# Designing a nanobody against CheD

The target is CheD from Vibrio caribbeanicus: MSKIYVPIGEYRVGNSKDVLHALLGSCVGVAILCAKKDVYGLAHCLLPSAECGQSSGDSRYVDRAIYALLDEMKLLAHEYKYANAVIAGGGNMTMPESTESNKLIGDANVREAEACLNKLGIHISHKDTLGMEGRKMIVYGLDNSCEIQMISRNSAS

The starting nanobody, numbered sequentially rather than by an antibody scheme, is: QVQLQESGGGLVQAGGSLRLSCAKSGRNIFNLSIGWFRQAPGKEREFVAAIEWPPPETNYADSVKGRFTILRDKGMNTAYLQMNSLEPEDTAVYYCAAAKLPTDREEEYRFWGQGTQVTVSS

This is the structural model for those sequences.
């Protein structure tokens, strides 16, 4: 069983022998699980949408990272119906609690992830997003499952 | 670890209905397939139903097809077994369990509940 850490701005792919994990603050984690193909992916994104002219491979951006992850997982469009996605993170790690949601980068990251997955027809089984806490996101290839552990925002500093 | 807890069991007259619930707790884990098994007194535990998502696929033992329906809450922490047209032969302890894929093979299930008694009186 291999433990694979996913750094900010990157993504990783594994199989039933692997555990993928990321620590999420305002970044969004997007896990894509496909037991039928024995392939699992986790993207760790910091920015919601790339501007026109950005590289298609720039996985810092949610919209770019999801496509890159699917390509690395070797999932074809007709196979997306077998995949399941989990979105986590997007917490308010630095702003006052009263800050409007449309001014939070975490909220923008979550909205973009959800919009992209919906456009692709990939089922989103769970979201554990927003709020004031960090999260550890863990994909267990052995179980076709995803675990989310809450972390206080002070422990990340 | 993942903890599963059944509820909703009890005594019911033949022809009646019950809905069992399987709640997942402990670790915040998602995307597991859920199955139901049952064990009558003096018998081996047998498969009842399983559900996978996505796409939603269900599998039923022949003895319960058309009478039992397995369901899953959109919140993804609870599964249900709707049992209609109950017969005395449905009397058993019912267990929920979790696996990677929906299967009738008991050995594939890694996490098990403690069971809930269902008694169908004639």
């Amino acid at each position: 069983m291999s433990k694979i850490y996913v750094p900010i701005g990157e993504y990783r792919v594994g199989n039933s022998k692997d555990v993928l994990h990321a620590l999420l603050g305002s970044c969004v984690g997007v896990a894509i699980l496909c037991a039928k193909k024995d392939v699992y992916g986790l993207a760790h994104c910091l920015l919601p949408s790339a501007e026109c002219g950005q590289s298609s491979g720039d996985s810092r951006y949610v919209d770019r990272a999801i496509y890159a992850l699917l390509d690395e997982m070797k999932l074809l469009a007709h196979e997306y119906k077998y995949a399941n996605a989990v979105i986590a993170g997007g917490g308010n790690m630095t702003m006052p609690e009263s800050t409007e949601s449309n001014k939070l980068i975490g909220d923008a990251n979550v909205r973009e992830a959800e919009a992209c997955l919906n456009k692709l027809g990939i089922h989103i089984s769970h979201k554990d997003t927003l709020g004031m806490e960090g999260r550890k996101m863990i994909v267990y290839g052995l179980d076709n499952s995803c675990e989310i552990q809450m972390i206080s925002r002070n422990s990340a500093s | 670890q993942v903890q599963l807890q059944e509820s909703g069991g009890g005594l019911v007259q033949a022809g009646g209905s019950l809905r069992l619930s399987c709640a997942k707790s402990g670790r915040n884990i998602f995307n597991l397939s859920i199955g139901w098994f049952r064990q009558a007194p003096g018998k081996e535990r047998e498969f009842v139903a399983a559900i996978e998502w996505p796409p939603p696929e269900t599998n039923y033992a022949d003895s319960v097809k058309g009478r039992f329906t397995i369901l899953r809450d959109k919140g993804m922490n609870t599964a249900y077994l709707q049992m209609n047209s109950l017969e005395p032969e449905d009397t058993a302890v019912y267990y929920c369990a979790a696996a990677k894929l929906p299967t009738d093979r008991e050995e594939e299930y890694r996490f098990w509940g403690q069971g809930t008694q269902v008694t169908v009186s004639s």

All structures and outcomes here are computed predictions, and none has been measured in the lab.

1. What happens when the nanobody takes R27H and F30S in CDR1 and W53T in CDR2? The variant comes out behind the starting design, its parent, in the prediction. In the parent, R27 forms a salt bridge with target E147, F30 rests against target H126 and I148, and W53 hydrogen-bonds to target H123. The smaller replacements probably cannot maintain these contacts, though the variant cannot be placed reliably.

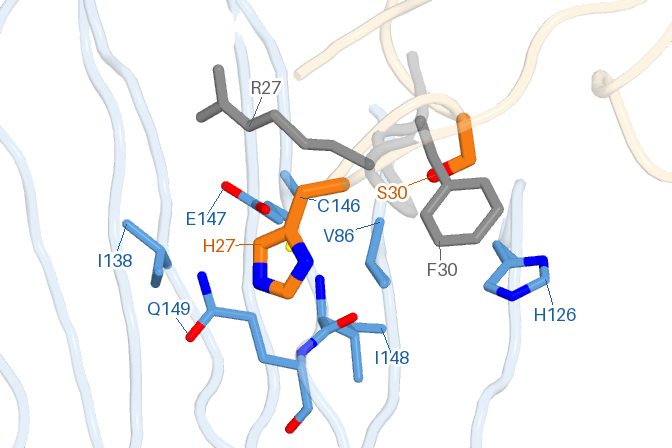
R27H and F30S overlaid on the parent's pose, with old side chains gray, new ones orange and target residues, including H126, E147 and I148, blue. In every panel, a dashed line is a polar contact in that particular model; the text follows the consensus of the predictions, so the two can differ.

2. How do L32Q, E52L and R110T fare, one in each CDR? They are predicted to diminish binding. The parent's L32 touches target D143 and S145, while its E52 only grazes target K36. No dependable pose emerges, but neutral threonine cannot reproduce R110's salt bridge to target D143.

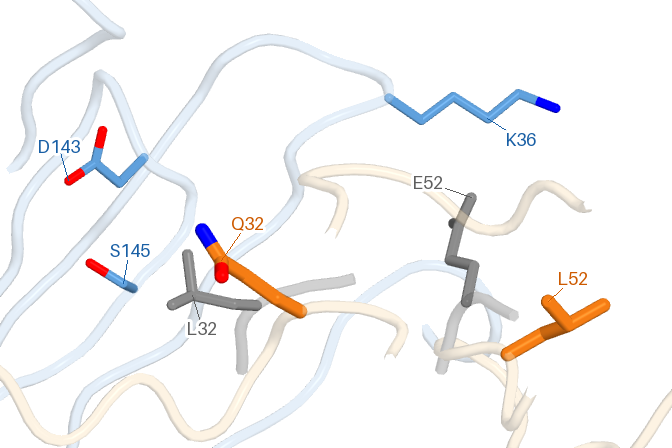
L32Q and E52L beside target K36, D143 and S145.

3. What about F30V, L32P and W53R? This variant also falls behind in the prediction, with its placement uncertain. It removes the aromatic rings facing target H126 and H123, and proline may constrain CDR1 awkwardly.

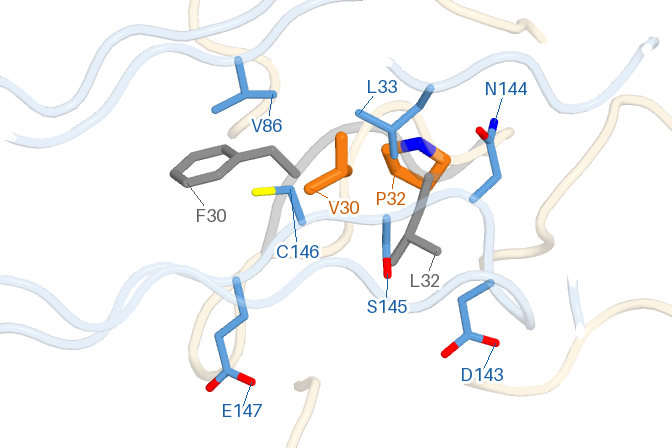
F30V and L32P overlaid on the parent's pose, near target V86, D143 and C146.

4. What do I29L and N31F do in CDR1? They are predicted to boost binding, and the variant becomes the parent. L29 keeps isoleucine's contact with target E147 and adds target Y140. F31 gives up asparagine's hydrogen bonds to target N84 and N144 and lies against target S145, while neighbouring L32 picks up contact with both those asparagines. Nonpolar contact may outweigh the lost bonds.

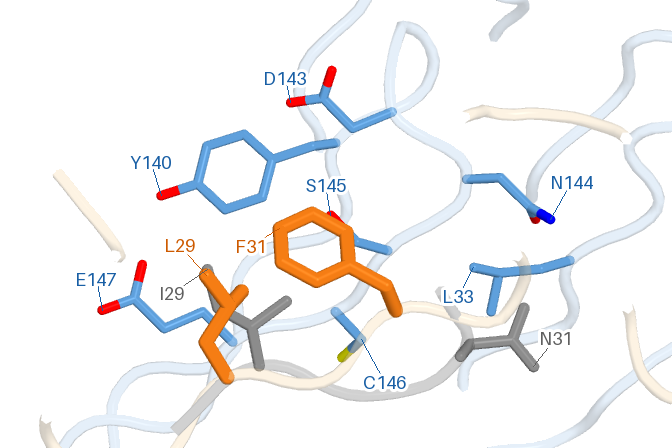
N31F and I29L with target Y140, N144, S145 and E147.

5. Where do F30I and P102S lead? The variant comes out ahead in the prediction, and both swaps carry forward. I30 touches less of the target than phenylalanine, losing target V86, but keeps target H126 and the backbone hydrogen bond to target C146. Binder position 102 makes no lasting contact either way, so the contacts do not readily explain the gain.

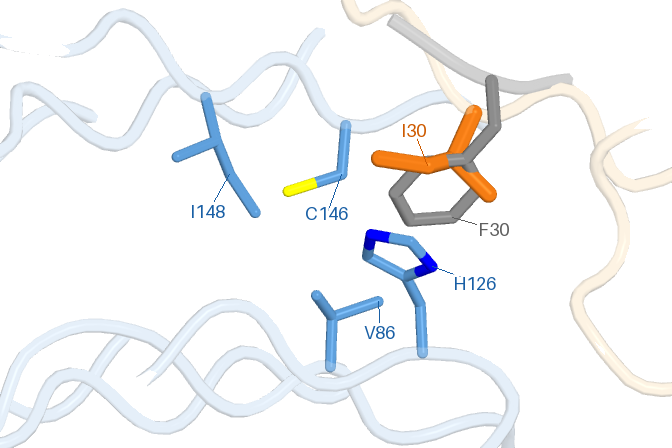
F30I among target V86, H126, C146 and I148.

6. What if lysine and arginine trade places, in R27K and K100R? The exchange is predicted to diminish binding. K27 only brushes target E147, losing arginine's salt bridge there and its hydrogen bond to target Y140. R100 still pairs with target D38 but loses lysine's contacts with target A35, D143 and N144. Charge is unchanged, so shape and reach seem to matter.

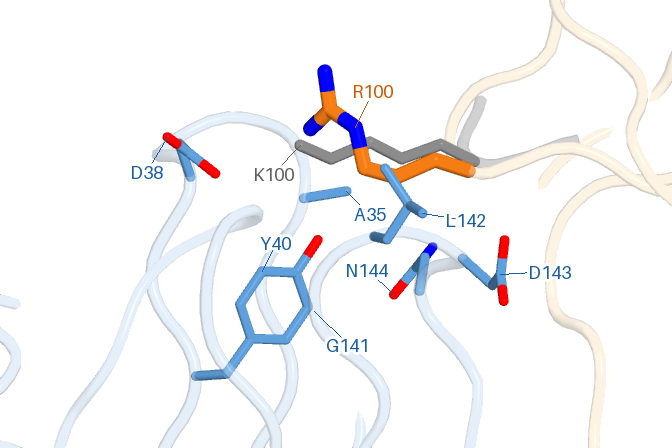
K100R near target A35, D38, D143 and N144.

7. How does the parent respond to N28K, W53F and E108L? The variant lands far behind in the prediction and has no trustworthy pose. The parent's N28 hydrogen-bonds to target D128 and I148, its W53 leans on target H123, and its E108 has no steady partner. Disturbing N28's bonds is one possible cause.

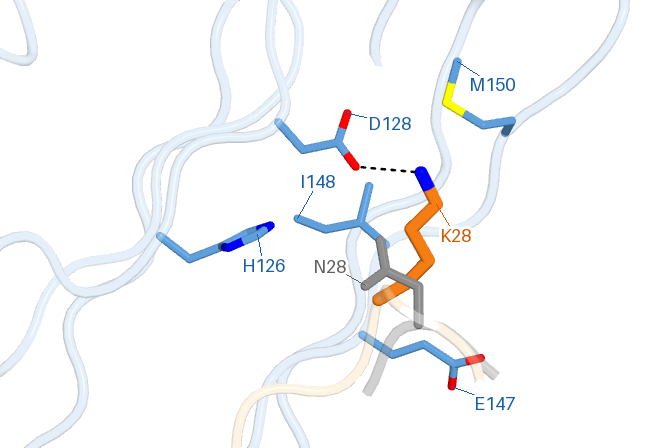
N28K beside target D128, E147 and I148.

8. What comes of pairing the reversions L29I and I30F with R110K? Together they are predicted to diminish binding greatly, and the pose is unresolved. In the parent, L29 spans target Y140, S145 and E147, I30 meets target H126, and R110 touches target L142 while pairing with target D143. Even these chemically mild swaps may spoil the fit when combined.

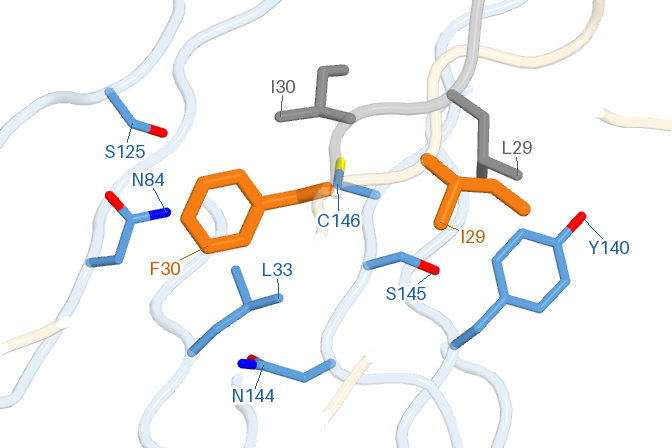
I30F and L29I overlaid on the parent's pose, near target Y140, S145 and C146.

9. What is the effect of L32P, W53I and P54I? The variant comes out behind in the prediction. P32 touches target N144 where leucine met target L33 and N84. I53 loses tryptophan's hold on target H123, although I54 still reaches that histidine. Elsewhere, binder N28 loses hydrogen bonds to target D128 and I148, which may add to the cost.

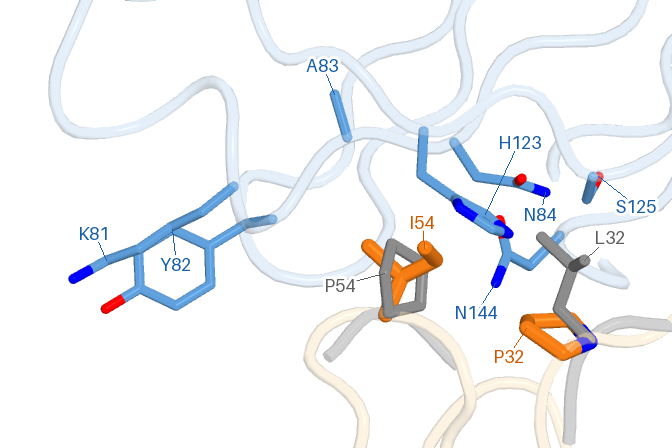
P54I and L32P with target Y82, N84, H123 and N144.

10. How do E52S, W53F and P56E play out in CDR2? They are predicted to boost binding greatly, making this variant the parent. S52 drops the salt bridge to target K36, F53 stays against target H123, and position 56 still has no steady partner. The pose shifts, however. L29 takes over I30's contact with target H126 and its backbone bond to target C146, and F31 now sits among target L33, N84, V86, S125 and N144. This seating plausibly repays hydrogen bonds lost by binder R27 and N28, but no single swap can be credited.

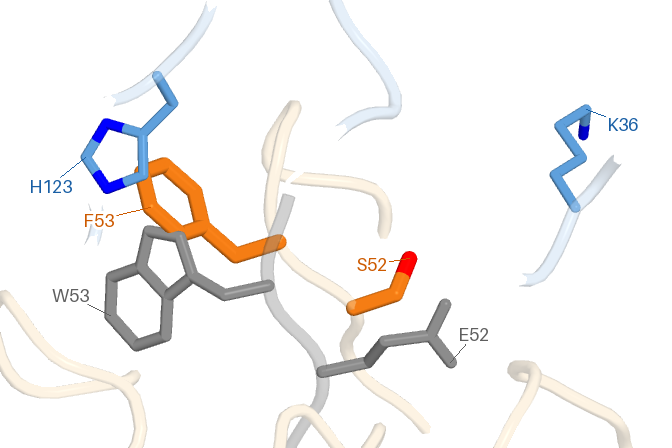
W53F and E52S with target H123 and K36.

11. And I34M with R105N? The pair is predicted to diminish binding. Neither position holds a steady contact before or after. Binder P55 loses touch with target K81, hinting at an indirect effect, but the cause is unclear.

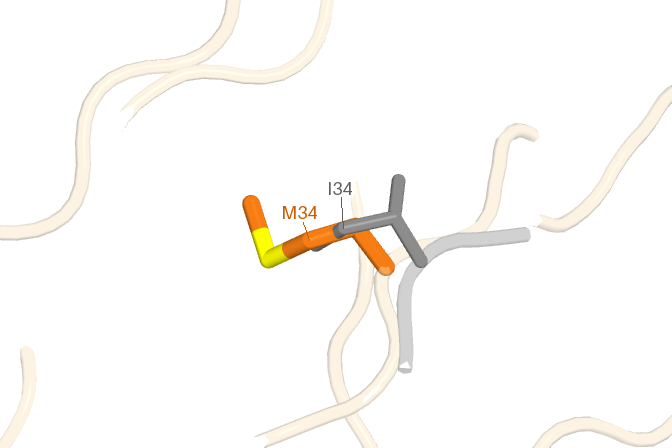
I34M, with no target residue close enough to draw.

12. What follows from restoring two starting residues with L29I and F31N? The variant ends up far behind in the prediction. I29 retains leucine's contacts and adds target I148. N31 keeps contact with target N84 and a backbone bond to target N144, but loses the ring's reach to target L33, V86 and S125. That makes F31N the likelier cause.

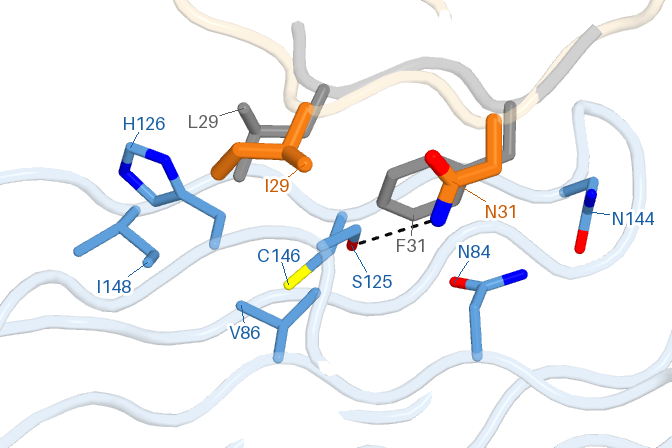
L29I and F31N near target N84, V86, H126 and C146.

13. How do the aliphatic swaps F31V and F53L compare with the parent? They are predicted to diminish binding sharply, leaving no reliable pose. Both stay hydrophobic, but valine is probably too short to span target L33, V86 and S125, and leucine offers target H123 no flat ring.

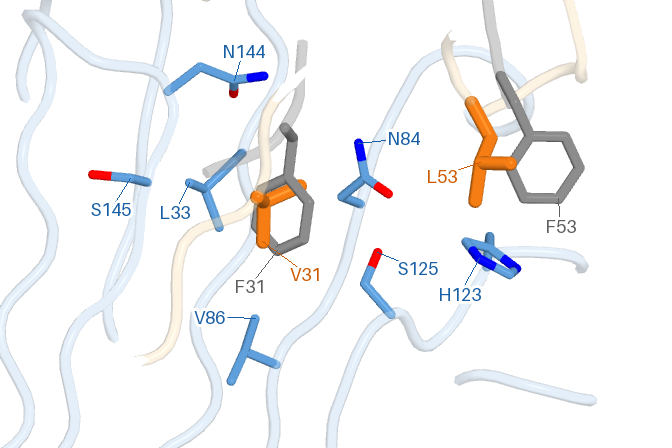
F31V and F53L with target L33, V86, H123 and S125.

14. What about the polar swaps F31Q, P54Q and L101E? The prediction puts them far behind, without settling on a pose. Besides losing F31's ring, the variant replaces the proline lying against target N84 and H123 and the leucine touching target A35 and K36. Polar groups may be costly to bury at these sites.

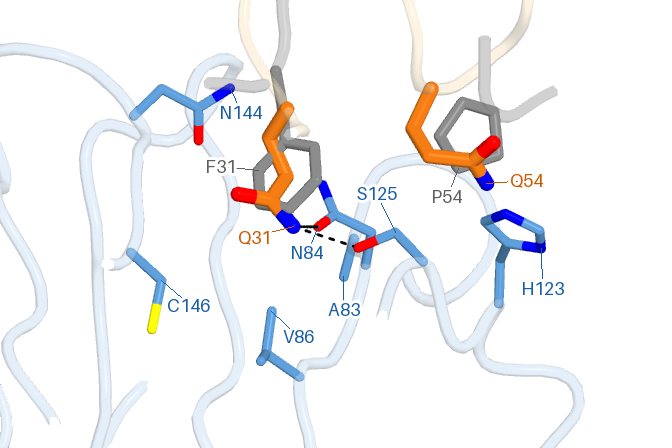
F31Q and P54Q near target N84, V86, H123 and N144.

15. How do N28K and I34M behave together? They are predicted to diminish binding by a wide margin. Where N28 touched target E147, K28 forms a salt bridge with target D128 and a backbone bond with target I148. But the pose moves, and L29 leaves target H126 and C146. The new bonds apparently come at the expense of a better seating.

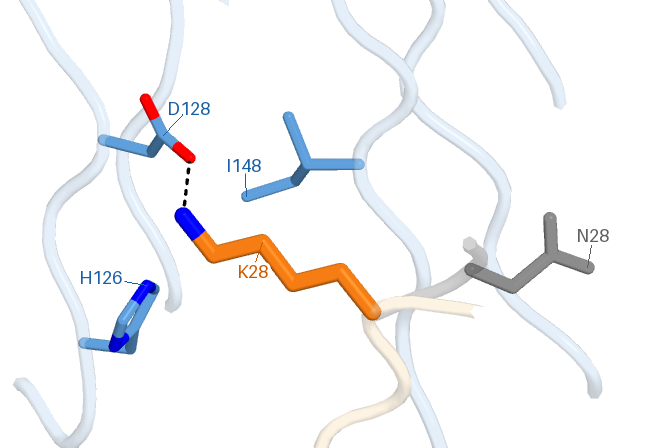
N28K with target H126, D128 and I148, the parent overlaid on the new pose.

16. Where do I30F and P54A leave the design? They put it far behind in the prediction. Whereas I30 touched target S145, F30 claims target H126 and the backbone bond to target C146, displacing L29. F31 loses target L33, and A54 keeps target H123 but not target N84. CDR1 appears to slip back toward its earlier alignment.

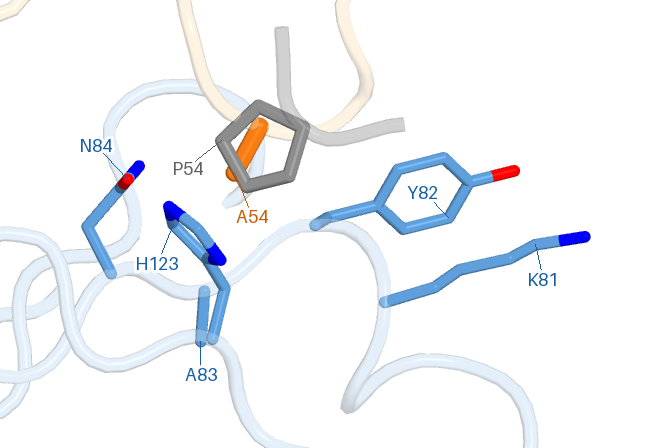
P54A beside target Y82, N84 and H123.

17. What do R27K, E57K and R110L bring? They are predicted to diminish binding greatly, and the variant's placement is uncertain. The parent's E57 only skims target Y82, whereas its R27 and R110 form salt bridges with target E147 and D143. Shortening one basic side chain and removing the other's charge is a plausible explanation.

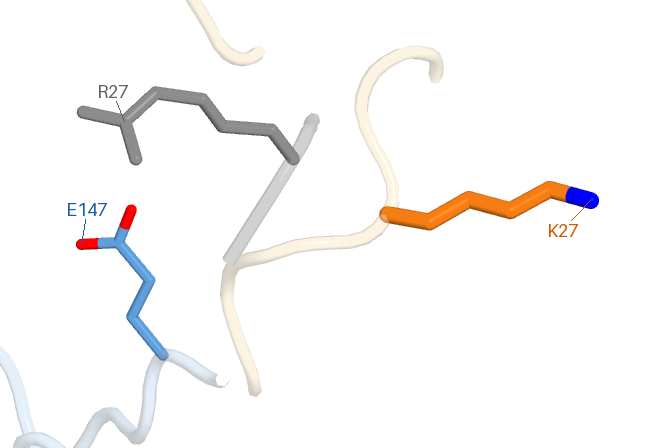
R27K overlaid on the parent's pose, beside target E147.

The best design is variant 10, which carries I29L, F30I, N31F, E52S, W53F, P56E and P102S. It comes out far ahead of the start in the prediction, with a confidently modelled interface. Its sequence is: QVQLQESGGGLVQAGGSLRLSCAKSGRNLIFLSIGWFRQAPGKEREFVAAISFPPEETNYADSVKGRFTILRDKGMNTAYLQMNSLEPEDTAVYYCAAAKLSTDREEEYRFWGQGTQVTVSS

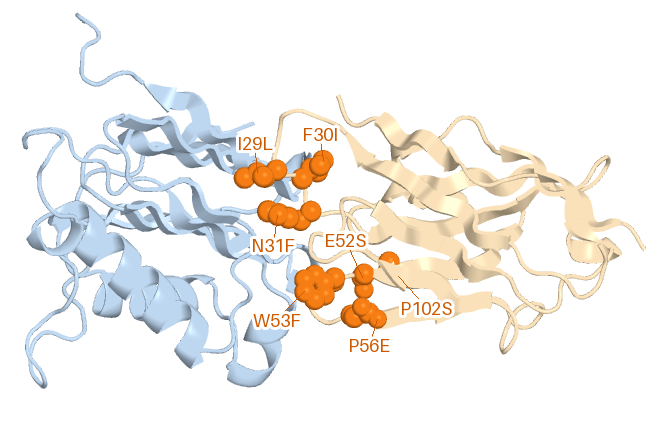
The final complex, with the target pale blue, the binder pale orange and side chains that differ from the start as orange spheres.

What does CheD want from a binder? The predictions favor a CDR1 that hydrogen-bonds along the backbone of the target strand containing N144 and C146. They favor leucine at binder position 29 against target H126, isoleucine at 30 against target S145, and phenylalanine at 31 reaching target L33, V86 and S125. In CDR2, they favor aromatic F53 against target H123, with the compact prolines P54 and P55 covering target N84, K81 and Y82.

Around this core, the favored design pairs R27 with target E147 and R110 with target D143. Its K100 hydrogen-bonds to target Y40 and nearby backbone, and its nonpolar L101 lies against target A35 and K36.

Because swaps always come in groups, the cautions are inferences. The predictions disfavor smaller or polar replacements for F31, proline at binder position 32, and changes to R27, K100 or R110, even those that preserve charge. They also disfavor pulling L29 away from target C146, even in return for a new salt bridge.